The target is Mycoredoxin 1 from Corynebacterium, or possibly one domain of it: MSDPVTIYMTDWCPFCKKLISNLDRTETPYTLINVDEDTEAATWVESVNEGNRVVPTVRYSDGTHATNPPAGDVRGKHAELSA

The starting antibody Fv, numbered sequentially along each chain, is: VH: QVQLQESGAELMKPGASVKLSCKTSGYTFTDYFMEWLKQRPGHGLEWVGEIDPDDGETKYNEKFKGRATFTADTSSNMAYMQLSSLTTEDSAIYYCARRSLENFGDLDYWGQGTSVTVSS VL: DIVMTQSPSSLSVSAGEKVTLSCKSSQSLYFSAFNVYTLAWYQQKPGQAPKLLIYGASTRASGVPDRFTGSGSGTDFTLTISSVQAEDLAVYYCQNYHKGIYTFGAGTKLELK

Predicted starting complex, target first:
Amino acid sequence: MSDPVTIYMTDWCPFCKKLISNLDRTETPYTLINVDEDTEAATWVESVNEGNRVVPTVRYSDGTHATNPPAGDVRGKHAELSA
Amino acid sequence: QVQLQESGAELMKPGASVKLSCKTSGYTFTDYFMEWLKQRPGHGLEWVGEIDPDDGETKYNEKFKGRATFTADTSSNMAYMQLSSLTTEDSAIYYCARRSLENFGDLDYWGQGTSVTVSS
Amino acid sequence: DIVMTQSPSSLSVSAGEKVTLSCKSSQSLYFSAFNVYTLAWYQQKPGQAPKLLIYGASTRASGVPDRFTGSGSGTDFTLTISSVQAEDLAVYYCQNYHKGIYTFGAGTKLELK
Repeated sequence: MSDPVTIYMTDWCPFCKKLISNLDRTETPYTLINVDEDTEAATWVESVNEGNRVVPTVRYSDGTHATNPPAGDVRGKHAELSA
Repeated sequence: QVQLQESGAELMKPGASVKLSCKTSGYTFTDYFMEWLKQRPGHGLEWVGEIDPDDGETKYNEKFKGRATFTADTSSNMAYMQLSSLTTEDSAIYYCARRSLENFGDLDYWGQGTSVTVSS
Repeated sequence: DIVMTQSPSSLSVSAGEKVTLSCKSSQSLYFSAFNVYTLAWYQQKPGQAPKLLIYGASTRASGVPDRFTGSGSGTDFTLTISSVQAEDLAVYYCQNYHKGIYTFGAGTKLELK
């Protein structure tokens, strides 16, 4: 099964590293997509961020998304989707 | 001009609690994790735990779990560590340090350290 | 738990000599999601807080002189000081981050004779 949480990120992104560190600490699983390496992913991120490539952007398995969310929000959403 | 200014030396008795502070300036306090470390003579550096000031989430080294408590006051840019049930083994210098976001786990700015002495 | 082993525990050298400090971990420090190593080196001079020297195994922190070089991969890492100076008298610690846990080596004390 795919993870409920997909994080659109780049290698250089400080807040991506912060979010990932928070999720790893609580053992919250996720999938990473590097938008510098995936043109379709970059296009999608831009489409939900008024044309800007904003990272981290999180996409959930229910089709919703959040731009630069707090880690607590991501954990809460993961718990909902995993129930 | 990132600065971490720690509170002054503490002389404590066994069984007491101590609360140490770390005042931050020169950066956005809620953007970075704050780490706490312990250094006893002859024992090197030991990680006590961390707090994310953005949402107050904490992680503790298991050796300190139940005795260490971290808090953050975002209105004053202050991080705090409380350590309870003190023993002489808690006599050490305690550091606060900011976690860099350039990699994973590197601590780019440190406070000057707070000496805690626990004696009977 | 990852164990960090530093060697030697101390050494005494003359100014201008090249020194190499070893740090070994009980398991790989590679974080594949970002293609980086989670290994840092710190310098602690007497009476001072530690100072970050190297992060990512090999990247010098801002303001760190070129004589300090970090290298290594997997489980074996080194800090090299190409020409030791008087101000390099310190204890050097390696440090790992793994799944939310920070682990330090016991340190290597560098003395000048």

Every structure and effect described here comes from computational prediction rather than measurement.

After heavy-chain Arg99 is changed to Tyr, the binder is predicted to hold the target more loosely than the parent sequence does. The arginine, in CDR-H3, hydrogen-bonds to the target's Ser21. Tyrosine keeps that bond and also rests against the serine, so the contacts give no obvious reason for the decline. Arg99 stays.

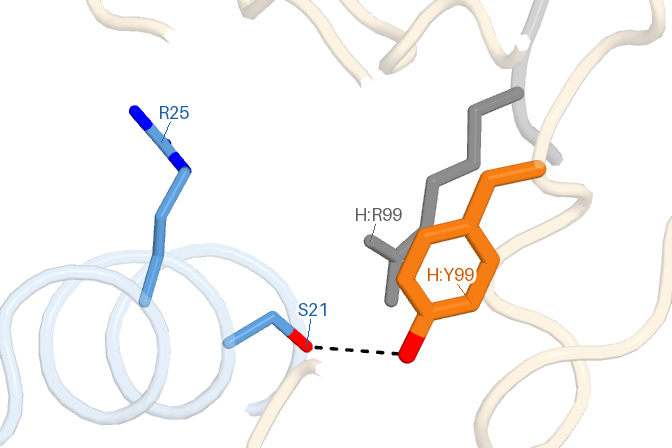
Heavy-chain Arg99 to Tyr near Ser21 and Arg25, with the old side chain in gray, the new one in orange and target residues in blue. Here and below, any dashes link polar atoms that lie close in one sampled model; the description keeps to bonds found in a majority of the models.

The light-chain Asn35 to Lys variant is predicted to bind better than the parent sequence. Asparagine makes no lasting contact from this spot in CDR-L1, whereas lysine forms salt bridges with the target's Asp11 and Glu37. Its length and positive charge seem well suited to reaching these acidic loop residues. The mutation joins the parent sequence.

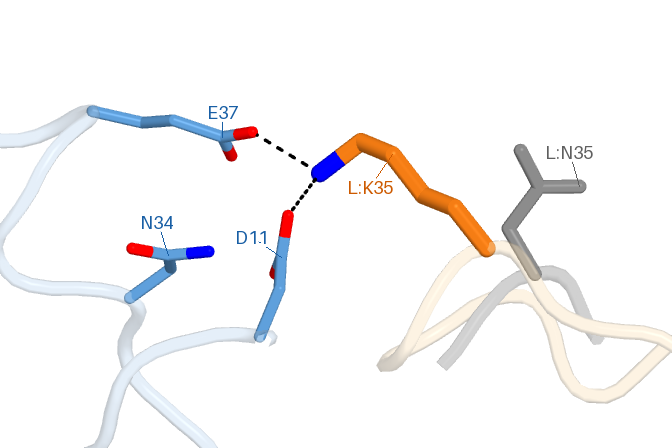
Light-chain Asn35 to Lys, with the target's Asp11, Asn34 and Glu37.

With heavy-chain Phe33 changed to Asn, predicted binding is essentially unchanged. The CDR-H1 phenylalanine lies against the target's Lys18, Ser21 and Asn22, and asparagine trades this packing for a hydrogen bond to Asn22.

Other heavy-chain contacts shift too. Glu57 gains a salt bridge to the target's Arg25, Arg99 bonds to Asn22, and Asp55 swaps its Arg75 salt bridge for a hydrogen bond to the Gly72 backbone. The new polar contacts may offset the losses, and Phe33 is kept.

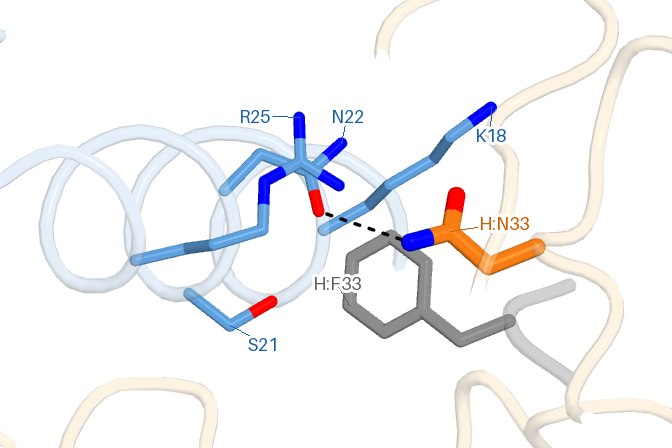
Heavy-chain Phe33 to Asn, with the target's Lys18, Ser21, Asn22 and Arg25.

Heavy-chain Phe33 to Tyr is likely to be highly detrimental to binding. Tyrosine sits against the target's Lys18, Ser21 and Arg25, and hydrogen-bonds to Arg25 and the backbone of Lys18 and Asn22. Meanwhile, heavy-chain Asp52 loses its bond to Asn22. The site may have room for phenylalanine or the smaller asparagine but not for an added hydroxyl, however many partners that group finds. The mutation is dropped.

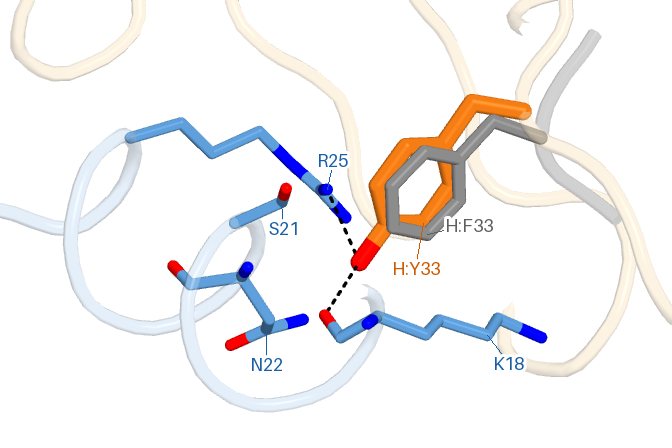
Heavy-chain Phe33 to Tyr, with the target's Lys18, Ser21, Asn22 and Arg25.

Against the parent sequence, heavy-chain Glu50 to Asp likely wins on binding. Glutamate at this CDR-H2 position both presses against the target's Arg25 and forms a salt bridge with it. Aspartate, a methylene shorter, keeps only the bridge, while heavy-chain Glu57 gains a backbone hydrogen bond to Arg25. The shorter acid probably lets the arginine settle more comfortably against the loop. Asp50 is carried forward.

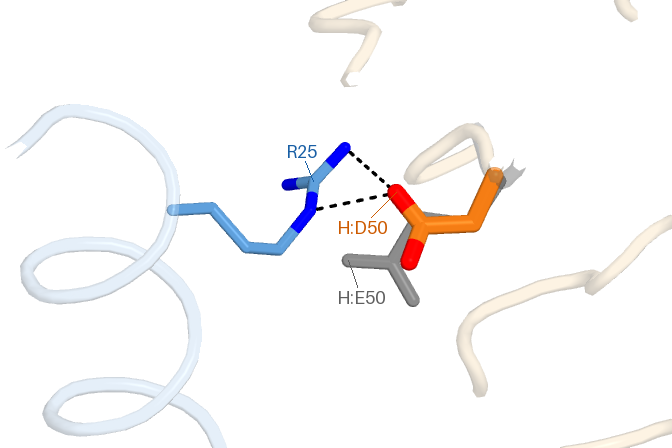
Heavy-chain Glu50 to Asp, with the target's Arg25.

The binder with light-chain Lys99 changed to Arg is expected to roughly match the parent sequence. The CDR-L3 lysine only grazes the target's Asp24, while arginine forms a salt bridge with it. Pairing charges also means stripping water from them, which may cancel the benefit here. Lys99 remains.

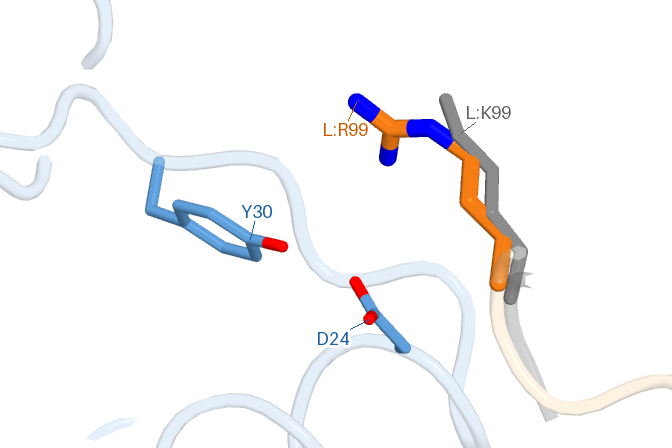
Light-chain Lys99 to Arg, with the target's Asp24 and Tyr30.

After heavy-chain Lys59 is changed to His, the modelled hold on the target is far looser. Both side chains lie against the target's Arg25 from CDR-H2, but with histidine, heavy-chain Glu57 stops packing against Arg75. A short, mostly neutral ring may be a poor substitute for a flexible positive chain with the target's Glu27 nearby. The parent sequence keeps lysine.

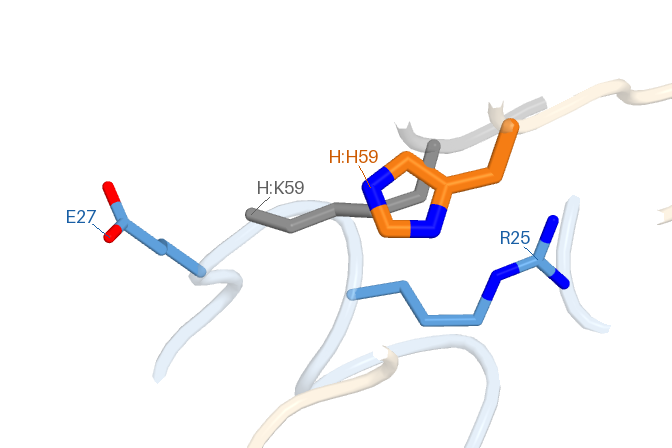
Heavy-chain Lys59 to His, with the target's Arg25 and Glu27.

The light-chain Tyr97 to His variant is predicted to bind worse than the parent sequence. The CDR-L3 tyrosine brushes the target's Ser21 and Asp24, and histidine makes no consistent contact. In the heavy chain, Arg99 loses its bond to Ser21, while Asp31 meets the target's Phe15 and Lys59 bonds to the Arg25 backbone. These scattered shifts suggest that the larger ring helps position the binder, and it is retained.

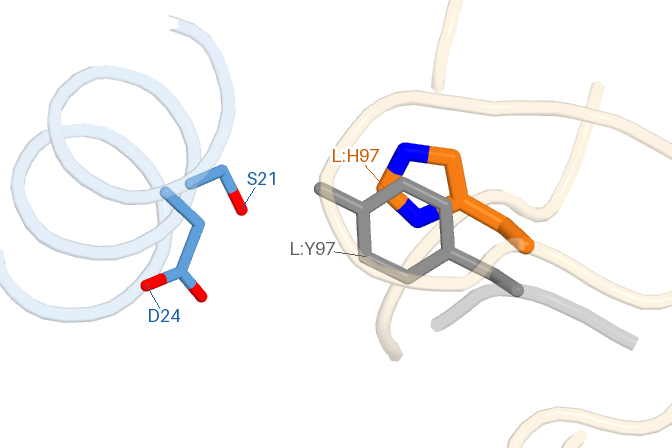
Light-chain Tyr97 to His, with the target's Ser21 and Asp24.

Changing heavy-chain Tyr32 to Glu impairs predicted binding. Either residue makes only glancing contact with the target's Lys18, so the added charge earns no salt bridge. The contacts leave the loss unexplained, though tyrosine may help support CDR-H1. The mutation is discarded.

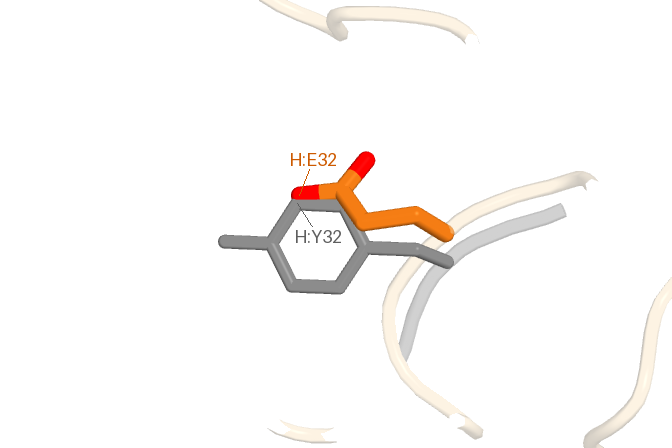
Heavy-chain Tyr32 to Glu, with no target residue close enough to be drawn.

Heavy-chain Asp55 to His is likely to do serious harm to binding. The CDR-H2 aspartate forms a salt bridge with the target's Arg75. Histidine leans on Pro70 instead, and heavy-chain Glu57 loses its packing against Thr26. A ring beside proline apparently cannot make up for the missing charge pair, so Asp55 stays.

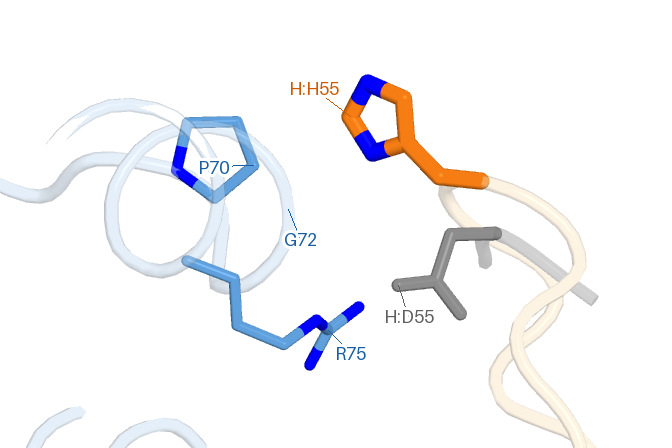
Heavy-chain Asp55 to His, with the target's Pro70, Gly72 and Arg75.

Against the parent sequence, light-chain Phe34 to His likely loses on binding. From CDR-L1, phenylalanine nestles among the target's Met9, Asp11, Lys17 and Ile20. Histidine touches Ile20 and Leu32 instead, and the pose shifts.

In the heavy chain, Glu57 leaves the target's Thr26 and Arg75, and Arg99 leaves Ser21. New contacts from Lys59 to Arg25, Leu101 to Lys17 and Phe104 to Ile20 evidently fall short of compensating. This partly greasy patch seems to prefer the nonpolar ring, which is kept.

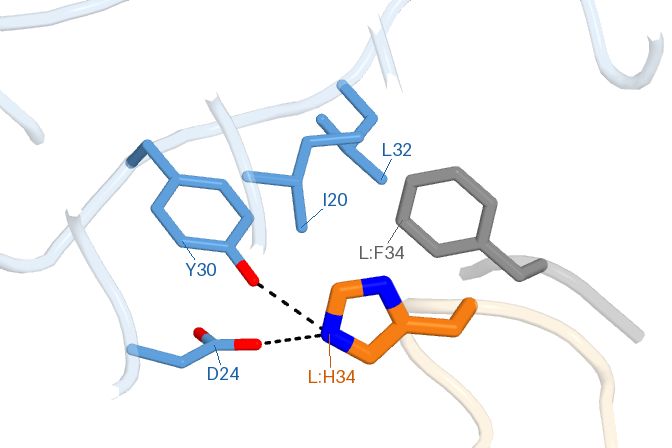
Light-chain Phe34 to His, with the old binder laid onto the new pose and the target's Ile20, Asp24, Tyr30 and Leu32.

The binder with heavy-chain Asp54 changed to Ser is predicted to be about level with the parent sequence. Both side chains only skim the target's Lys18, so this CDR-H2 charge appears to contribute little. With nothing gained, Asp54 remains.

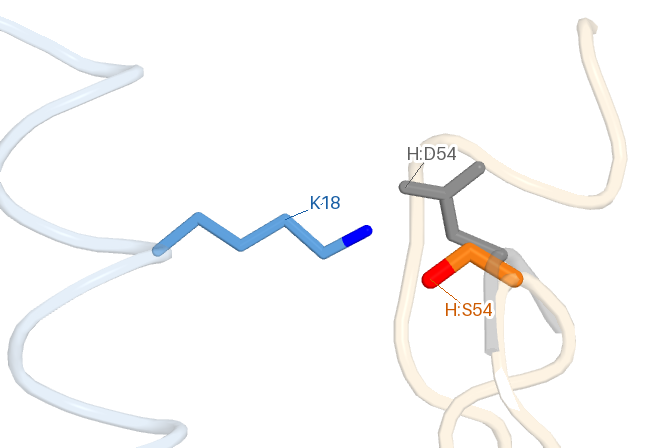
Heavy-chain Asp54 to Ser, with the target's Lys18.

After heavy-chain Phe33 is changed to Lys, the binder is expected to hold on far more loosely. Phenylalanine now packs against the target's Lys18, Ser21, Asn22 and Arg25, but the lysine variant has no reliable predicted pose, so its contacts are unknown. A long positive side chain between Lys18 and Arg25 would plausibly be repelled, unlike the small, neutral asparagine. Phe33 stays.

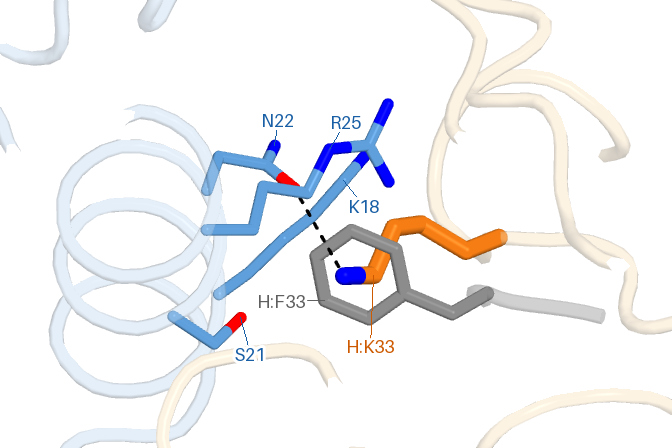
Heavy-chain Phe33 to Lys, with the target's Lys18, Ser21, Asn22 and Arg25.

The heavy-chain Phe104 to Asp variant binds worse than the parent sequence in the prediction. The CDR-H3 ring rests on the target's Lys17. Aspartate hydrogen-bonds to Ser21 and does not pair with the lysine, despite their opposite charges. Covering the lysine's hydrocarbon stem seems to be worth more than the new bond, and phenylalanine is retained.

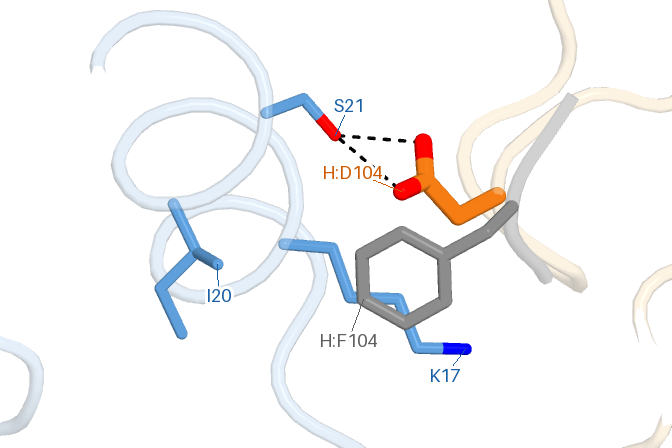
Heavy-chain Phe104 to Asp, with the target's Lys17, Ile20 and Ser21.

Changing light-chain Tyr102 to Met improves predicted binding. Neither residue makes steady contact with the target from CDR-L3, and heavy-chain Arg99 actually loses its bond to Ser21. The contacts do not account for the gain, which may come indirectly from how the antibody's loops fit together. Met102 enters the parent sequence.

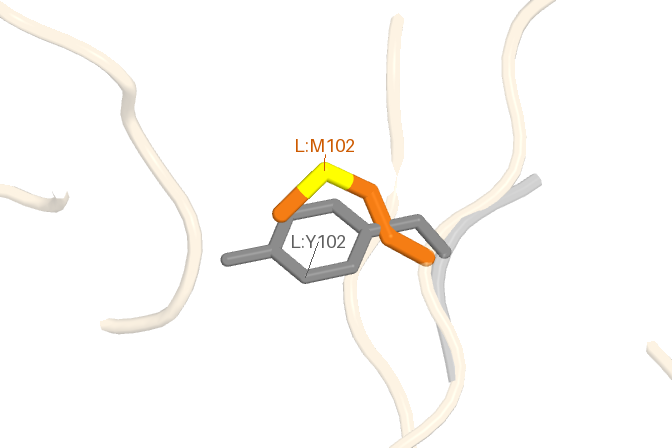
Light-chain Tyr102 to Met, with no target residue close enough to be drawn.

Reverting heavy-chain Asp50 to Glu is likely to be strongly detrimental to binding. Glutamate keeps the salt bridge and again presses against the target's Arg25, while heavy-chain Glu57 loses its backbone bond to that arginine. This mirrors the earlier swap and supports the idea that length matters here. Asp50 stays.

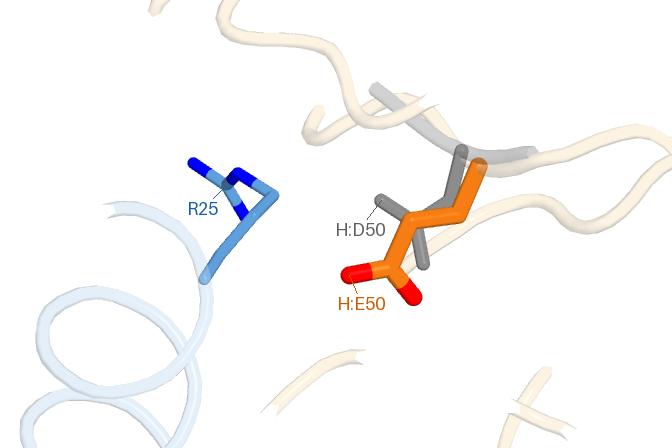
Heavy-chain Asp50 to Glu, with the target's Arg25.

Against the parent sequence, heavy-chain Asp50 to Thr likely loses on binding by a wide margin. The salt bridge to the target's Arg25 disappears, and threonine finds no stable contact. Heavy-chain Glu57 lets go of Arg25 and Thr26, and even easing the like-charge approach of heavy-chain Arg99 to Arg25 does not rescue the variant. The position seems to need a side chain that is both short and acidic, so aspartate is kept.

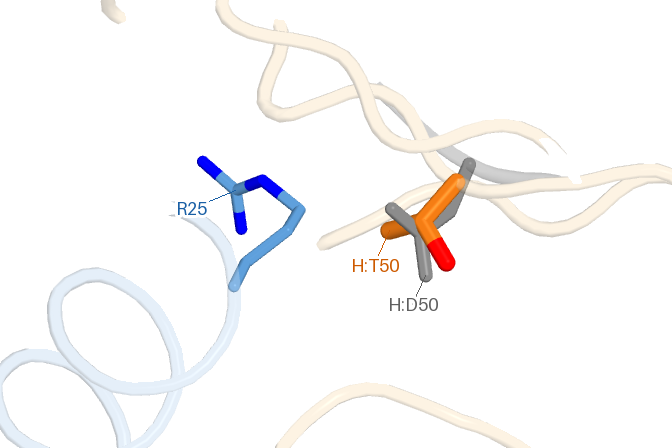
Heavy-chain Asp50 to Thr, with the target's Arg25.

The best design combines light-chain Asn35 to Lys, heavy-chain Glu50 to Asp and light-chain Tyr102 to Met. It has a confidently modelled interface and is predicted to bind far better than the starting antibody: VH: QVQLQESGAELMKPGASVKLSCKTSGYTFTDYFMEWLKQRPGHGLEWVGDIDPDDGETKYNEKFKGRATFTADTSSNMAYMQLSSLTTEDSAIYYCARRSLENFGDLDYWGQGTSVTVSS VL: DIVMTQSPSSLSVSAGEKVTLSCKSSQSLYFSAFKVYTLAWYQQKPGQAPKLLIYGASTRASGVPDRFTGSGSGTDFTLTISSVQAEDLAVYYCQNYHKGIMTFGAGTKLELK

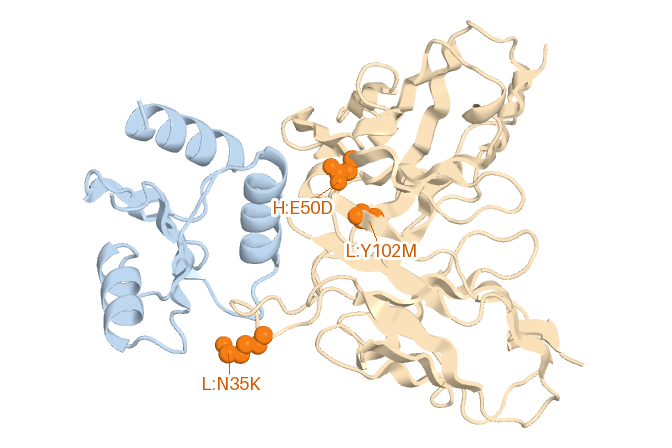
The final complex, with the target in pale blue, the binder in pale orange and the side chains that differ from the start as orange spheres.

For this target, the predictions favor well-placed charges around a packed center. In the heavy chain, that means a short acid at position 50 for the target's Arg25, Asp55 for Arg75, and Lys59, which in the final model lies along Arg25 and pairs with Glu27. Heavy-chain Asp52, never varied, also engages the target's Lys18 and Asn22. In the light chain, Lys35 serves the target's Asp11 and Glu37.

The favored packing comes from light-chain Phe34 against the target's Met9 and Ile20, heavy-chain Phe104 over Lys17, and heavy-chain Phe33 along the helix from Lys18 to Arg25, where asparagine is also tolerated. Heavy-chain Tyr32 and Arg99 and light-chain Tyr97 and Met102 are preferred for less clear reasons.

The predictions argue against tyrosine or lysine at heavy-chain position 33, a longer or uncharged residue at 50, histidine at 55 or 59, and polar replacements for heavy-chain Phe104 or light-chain Phe34. They also caution that an extra hydrogen bond or salt bridge does not by itself make a better design.